The starting design was an antibody Fv modelled against a DUF2188 domain-containing protein from Curtobacterium, where it sat over a loop and the neighbouring strands.

Target: MTDQHGITWQQDSETTWTARADDAVVATVTLGRQYELLSADDAVRGSHSSFGSAQAQFEAHRQWAESVQPD

Starting design: VH: EVQLVQSGAEVKKPGESLKISCKGSGYTFTDYGIGWVRQMPGKGLEWMGDILLYPLYPTYSEKFKVQVTISADKSISTAYLQWSSLKASDTAMYYCARMVNGERFEDLLVLDYWGQGTLVTVSS VL: DIVMTQTPLSLSVTPGQPASISCRSSQSLDSSSGDTNLHWYLQKPGQSPQLLIYKVSNRFSGVPDRFSGSGSGTDFTLKISRVEAEDVGVYYCSQSNKESDTFGQGTKVEIK

Predicted starting complex, target first:
């Protein structure tokens, strides 16, 4: 389990993962026909062929959102 | 070149078991899923289910989930469709197809390359 | 449980003329991501199905540009700008969602 930019991922079952920031759930990934990412605020959703791809989508969005400033 | 090669035609009697195969080549087998589609004589296409190969995780159509088992052996790049007890109504053509999923920001689920089909005939 | 309905079920076309096939879903196929997993397949006589168009309008590798797809929501169309003899077969639309795939009944295209 790696603390990346204040995010902790935990596998809760064979088919579910939860991302937490400061003990608050910020995203889930569920396995069905694909890995389904859903952020807690509904801002990020995606279907992926792997957990790593779903994780990367969420972390990239979060990094972007935290760094947003007009250029 | 991507190829999906299915096992040969089968003639069976009701109550017999059967396991048909679908071998992928020309691509990294575990990077994609495998879907199974039934076509009854003179009819259209019906999705039966599919399997992710990393991890091995099958999903079934409600219609077929009690009827069949979907599995795979990654070491020989092969997926399987299996019946424990065939019925005459199982007479059909069965296709496997490679399932493509989306990346990062893309929502995609599609069957891009198809096997040649396995004709299963179950005499009533 | 999404039902896909194709019209017409059979189509007889003079070579070189256009053809249009309609596919209607019982529910909107729009996803929260903005992608629409509506696909078109062709099954030529005696052959396996082959992918023609994925996600409404994207031609698969090797598919001639006389094939085009369009639509949104519940209504989708496949167009063939100039039908050729090799285009004969049964065309299927399909949808894919998190639960299942569903195919339309098929449209048989013949040359007259």
């Amino acid at each position: 389990m790696t603390d990346q930019h204040g995010i902790t991922w935990q596998q809760d079952s064979e088919t579910t993962w939860t991302a937490r920031a400061d003990d608050a759930v910020v995203a889930t990934v569920t396995l069905g026909r694909q890995y389904e990412l859903l952020s807690a605020d509904d801002a990020v959703r995606g279907s992926h062929s792997s957990f790593g791809s779903a994780q990367a989508q969420f972390e990239a969005h979060r990094q972007w959102a935290e760094s947003v400033q007009p250029d | 070149e991507v190829q999906l090669v299915q096992s040969g035609a089968e003639v069976k009697k009701p109550g017999e078991s059967l396991k048909i195969s679908c071998k992928g080549s020309g691509y990294t087998f575990t990077d994609y899923g495998i879907g199974w589609v039934r076509q009854m004589p003179g009819k259209g296409l019906e999705w039966m289910g599919d399997i992710l190969l990393y991890p091995l995780y099958p999903t079934y159509s409600e219609k077929f989930k009690v009827q069949v088992t979907i599995s795979a052996d990654k070491s020989i790049s092969t997926a399987y469709l299996q019946w424990s007890s065939l019925k005459a109504s199982d007479t059909a053509m069965y296709y496997c197809a490679r399932m493509v999923n989306g990346e990062r920001f893309e929502d995609l689920l599609v069957l891009d390359y198809w096997g040649q089909g396995t004709l299963v005939t179950v005499s009533s | 449980d999404i039902v896909m309905t194709q019209t017409p079920l059979s189509l007889s076309v003079t070579p070189g003329q256009p053809a249009s096939i309609s596919c209607r879903s019982s529910q909107s196929l729009d996803s929260s991501s903005g992608d629409t997993n509506l696909h078109w397949y062709l099954q030529k006589p005696g052959q396996s199905p082959q992918l023609l168009i994925y996600k409404v309008s994207n031609r698969f590798s090797g598919v001639p540009d006389r094939f085009s797809g369009s639509g949104s929501g519940t209504d989708f169309t496949l167009k063939i700008s100039r039908v050729e003899a090799e285009d004969v077969g049964v065309y299927y639309c399909s949808q894919s969602n998190k639960e299942s795939d569903t195919f339309g009944q098929g449209t048989k295209v013949e040359i007259k």

All structures and changes in binding described here were computed, and none was measured. Numbering is sequential along each chain; antibody residues carry VH or VL, and unprefixed residues are the target's.

R33 lay between the two antibody chains. It formed salt bridges with VH D50 and VL D101, hydrogen-bonded to the backbone of VL N97 and VL S100, and was flanked by VH W47, VH L52, VH T59 and VH L109. CDR-H2 also covered T15, L31, G32 and Y35, while CDR-H3 reached Q34, S49 and Q57.

Round 1 tried VL D101Q, neutralising an aspartate paired with R33. Relative to the starting design, the first incumbent, this made the Fv a poorer predicted binder. The variant could not be placed reliably, so the lost salt bridge is only the likely explanation.

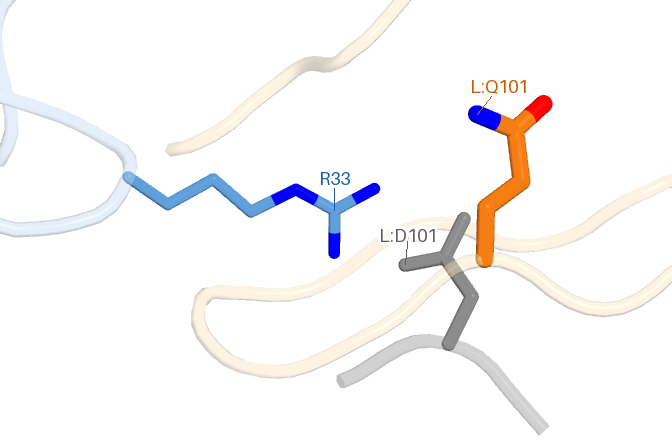
VL D101Q beside R33, with the old side chain in gray, the new one in orange and the target in blue. Only one of the repeated predictions is pictured each time, with dashes for its possible hydrogen bonds; the description keeps to bonds found in a majority of the models.

In round 2, VL S32L replaced a CDR-L1 serine that hydrogen-bonded to R45. Predicted binding went essentially nowhere, and the serine stayed. Leucine leaned against R45 instead, apparently an even trade of a polar contact for packing.

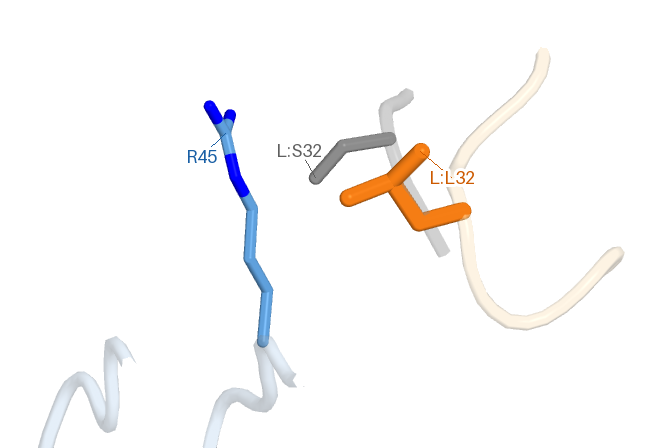
VL S32L next to R45.

Round 3 tested VH Y54E, at a CDR-H2 tyrosine that only grazed Y35 and S49. According to the prediction, the variant bound much like the incumbent, and it was not kept. The glutamate made a backbone hydrogen bond to Y35, which suggests no particular use for its charge.

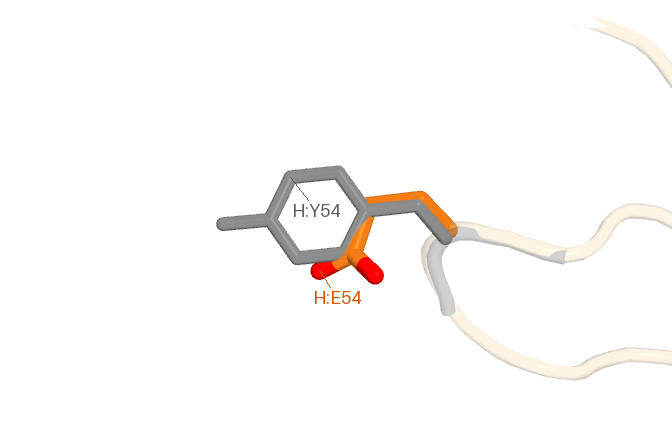
VH Y54E, with the old binder laid onto the new pose and no target residue near enough to draw.

Round 4 introduced VL S100Q in CDR-L3, where the serine's backbone hydrogen-bonded to R33. The variant was expected to bind worse than the incumbent. No dependable structure of the complex emerged, but a longer side chain may have disturbed the loop around the arginine.

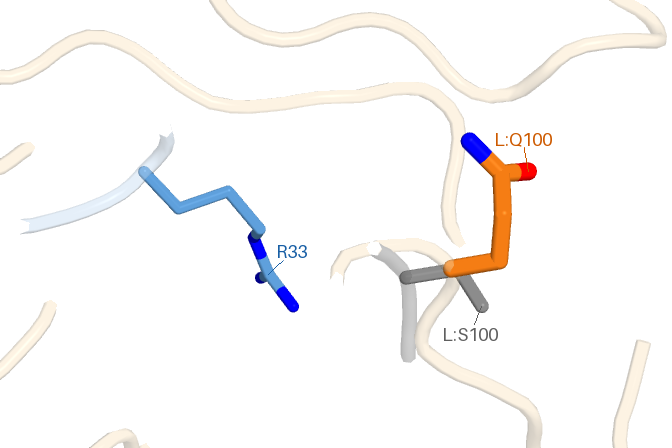
VL S100Q near R33, with the variant laid onto the earlier design's pose.

Round 5, VL D101K, reversed the charge of R33's light-chain salt-bridge partner. This made the Fv a poorer computed binder than the incumbent, again with an uncertain pose. Lysine would presumably repel the arginine, and since neutral glutamine also lost ground, the negative charge itself probably mattered.

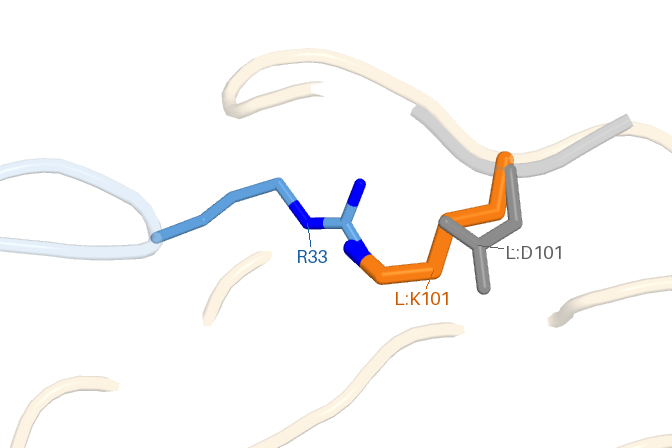
VL D101K near R33, with the variant superimposed on the earlier design's pose.

In round 6, VH N101T changed a CDR-H3 asparagine that hydrogen-bonded to Q34 and rested against Q34 and S49. Modelled binding hardly moved, and the incumbent stood. Threonine kept the packing but lost the hydrogen bond, while backbone bonds appeared from VH G102 to Q34 and from VH R104 to S47. VH D107 also came close to the like-charged E36, so gains and costs may have cancelled.

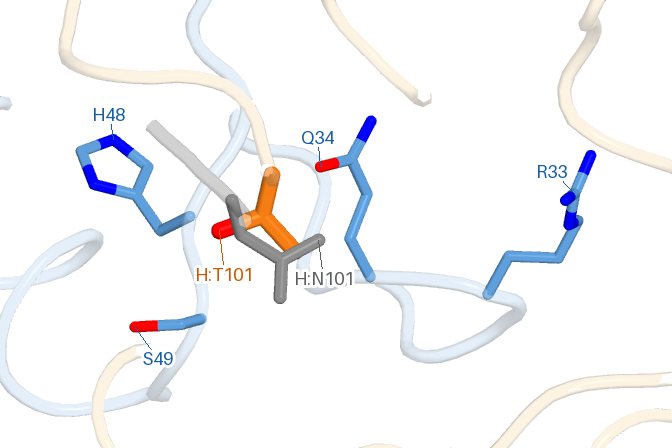
VH N101T among R33, Q34, H48 and S49.

Round 7 tried VH R104G, removing a CDR-H3 side chain that brushed H48, S53, A56, Q57 and A60. By the prediction, this variant bound better, and it became the incumbent. Glycine formed a main-chain hydrogen bond with the backbone of S47, the backbone of VH G102 bonded to Q34, and VH L52 gained packing against Q34 and Y35. Shedding a bulky, loosely engaged side chain probably let the loop settle against the target's strand.

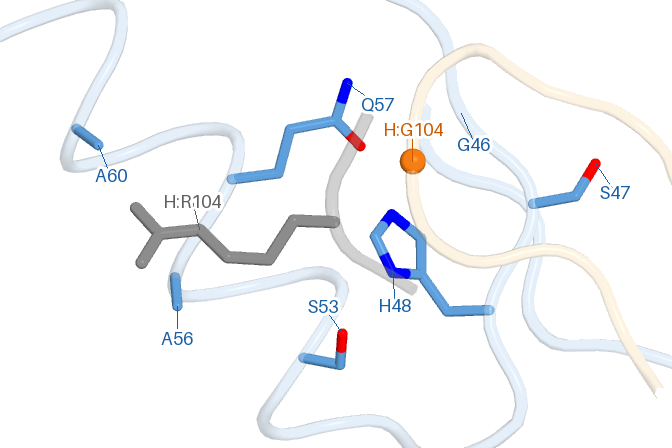
VH R104G with G46, S47, H48, S53, A56, Q57 and A60.

Round 8 repeated VH Y54E on this background, where the tyrosine skimmed Y35, S49 and S50. The variant was expected to bind about as well as the incumbent and was set aside. Glutamate stayed equally peripheral, and VH P55 lost its packing against Y35 at no evident cost.

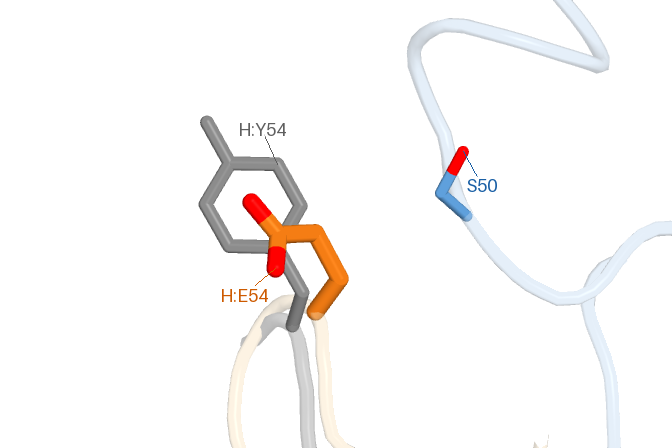
VH Y54E beside S50.

Round 9 put a small polar residue in place of the same lightly engaged tyrosine, with VH Y54T. That made the Fv an equivalent predicted binder, so tyrosine remained. Threonine likewise just reached Y35, S49 and S50, suggesting that the side chain mattered little in this setting.

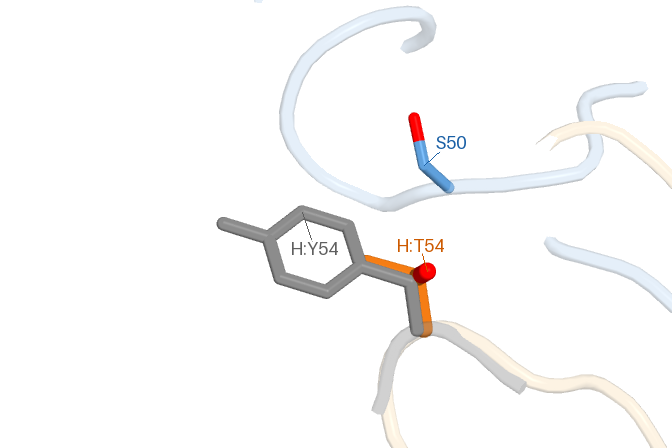
VH Y54T beside S50.

In round 10, VH L108D placed a charge at a CDR-H3 position in marginal contact with Q34. It pushed computed binding neither way and was not retained. Aspartate remained marginal too. VH L52 lost packing against Q34 and Y35, and VH N101 against Q34; the contacts do not explain why this was tolerated.

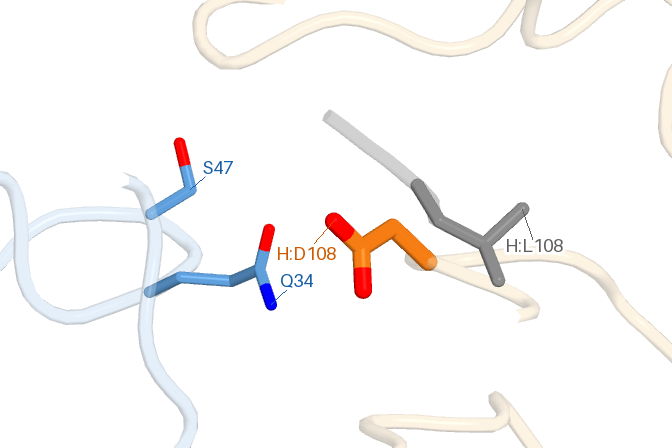
VH L108D with Q34 and S47.

Round 11 tested VH E103L, at a CDR-H3 glutamate that paired backbone to backbone with S47 and hydrogen-bonded to S49. The prediction had the variant binding worse than the incumbent. Leucine lost both bonds and scarcely reached S47, and VH L52 came away from Y35. VL K98 gained packing and a salt bridge with E36, and the backbone of VH L108 bonded to Q34, but these apparently could not replace the polar grip along the strand.

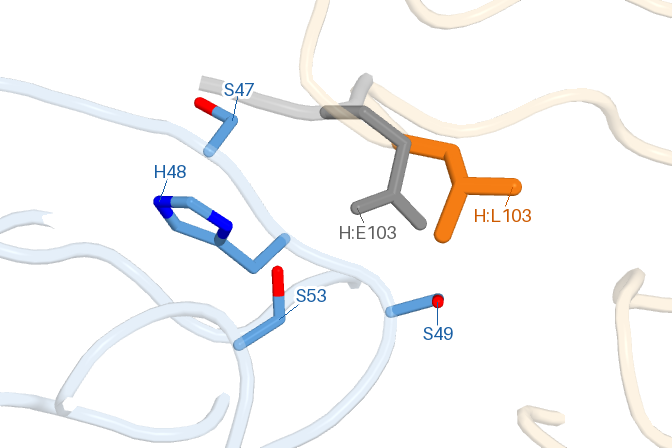
VH E103L with S47, H48, S49 and S53.

Round 12, VH L108V, shortened the leucine at the fringe of Q34. Expected binding was about the same, leaving the incumbent in place. Valine made similarly faint contact, and VH P55 no longer packed against Y35. With aspartate also tolerated, this side chain seemed to contribute little.

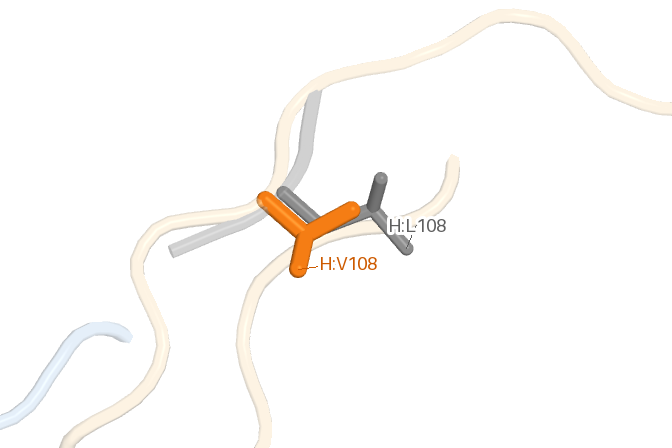
VH L108V, with no target residue close enough to draw.

In round 13, VH L52H replaced the CDR-H2 leucine nestled against R33, Q34 and Y35. Relative to the incumbent, this made the Fv a poorer modelled binder. Histidine kept Y35 and, along with VH P55, picked up L31, but it gave up R33 and Q34. A flat, polar ring probably fitted this spot less well than an aliphatic side chain.

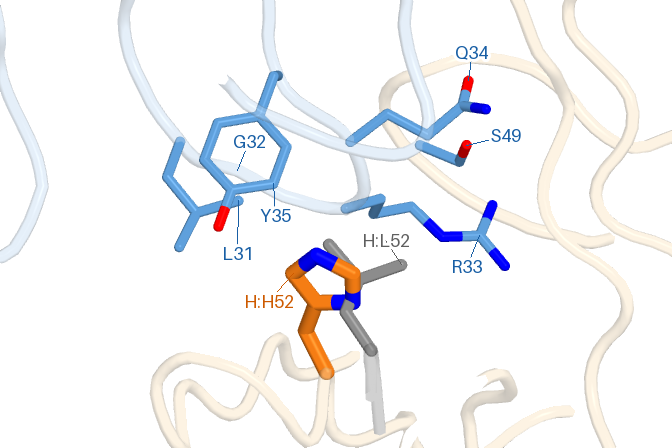
VH L52H with L31, G32, R33, Q34, Y35 and S49.

Round 14 returned to VH N101T, with the asparagine still bonded to Q34 and lying against Q34 and S49. The mutation pushed predicted binding upward and was carried forward. Threonine packed against Q34, while R45 gained a backbone hydrogen bond from VH F105 and packing from VL S33. Only VH R104G distinguished this from round 6, so the glycine may have given the loop the freedom to benefit from a β-branched residue.

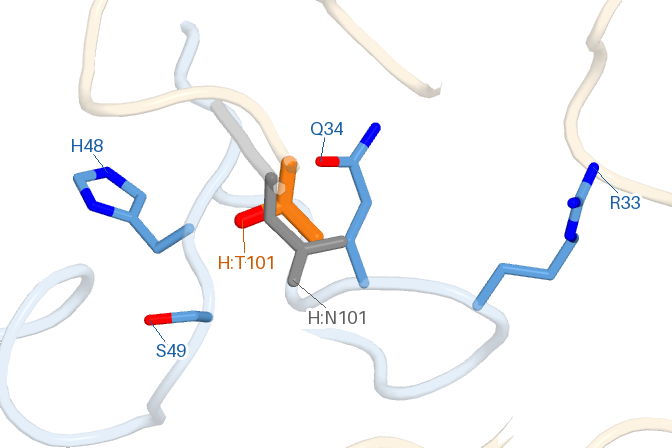
VH N101T with R33, Q34, H48 and S49.

Round 15 tried VH P55A, at a CDR-H2 proline that by then only grazed Y35. According to the prediction, the variant bound far better than the incumbent, which it replaced. Alanine packed against L31, VH L52 shifted from R33 to S49, VH Y54 exchanged a backbone hydrogen bond to Y35 for packing, and VH D107 hydrogen-bonded to S47. Releasing proline's constraint on the backbone plausibly let CDR-H2 reseat.

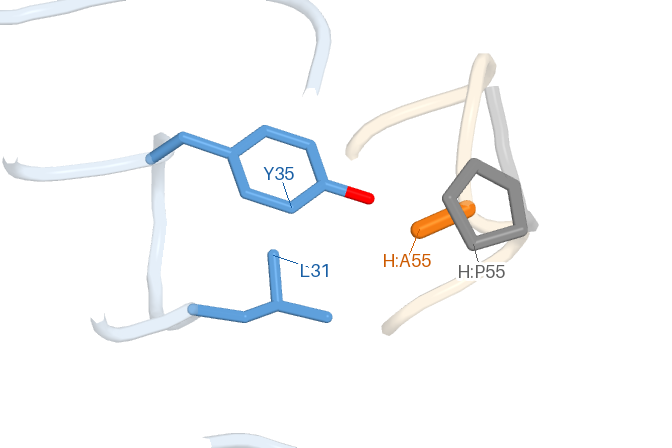
VH P55A with L31 and Y35.

The best design overall was VH N101T + VH R104G + VH P55A, predicted to bind far better than the start, with a confidently modelled interface.

Its sequence: VH: EVQLVQSGAEVKKPGESLKISCKGSGYTFTDYGIGWVRQMPGKGLEWMGDILLYALYPTYSEKFKVQVTISADKSISTAYLQWSSLKASDTAMYYCARMVTGEGFEDLLVLDYWGQGTLVTVSS VL: DIVMTQTPLSLSVTPGQPASISCRSSQSLDSSSGDTNLHWYLQKPGQSPQLLIYKVSNRFSGVPDRFSGSGSGTDFTLKISRVEAEDVGVYYCSQSNKESDTFGQGTKVEIK

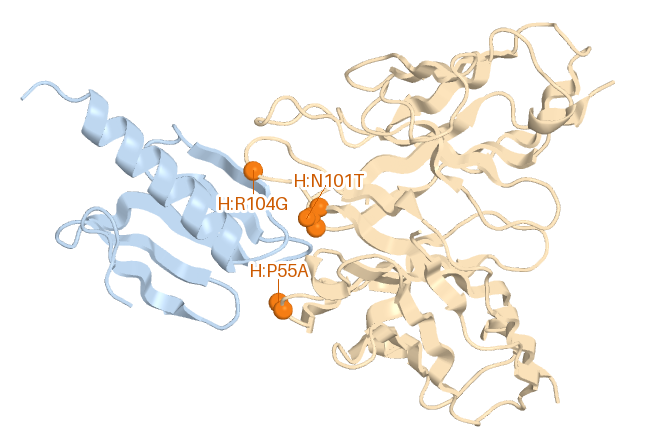
The whole final complex, with the target in pale blue, the binder in pale orange and the side chains that differ from the start as orange spheres.

Taken together, the predictions favoured a binder that enclosed R33, with acidic side chains at VH D50 and VL D101, backbone hydrogen bonds from VL N97 and a small VL S100, and packing from VH W47, VH T59 and VH L109. Of these, only VL S100 and VL D101 were varied. Along L31 to Y35, they favoured an aliphatic VH L52 and a small VH A55, with the aromatic VH Y57 alongside. Against Q34, S47 and S49, they favoured a pliable, polar CDR-H3, with VH E103, VH G104 and, once that glycine was present, VH T101.

The changes to avoid were neutralising or reversing VL D101, enlarging VL S100, making VH E103 hydrophobic and putting a polar ring at VH L52. VL S32, VH Y54 and VH L108 tolerated the replacements tried, but offered no predicted gain.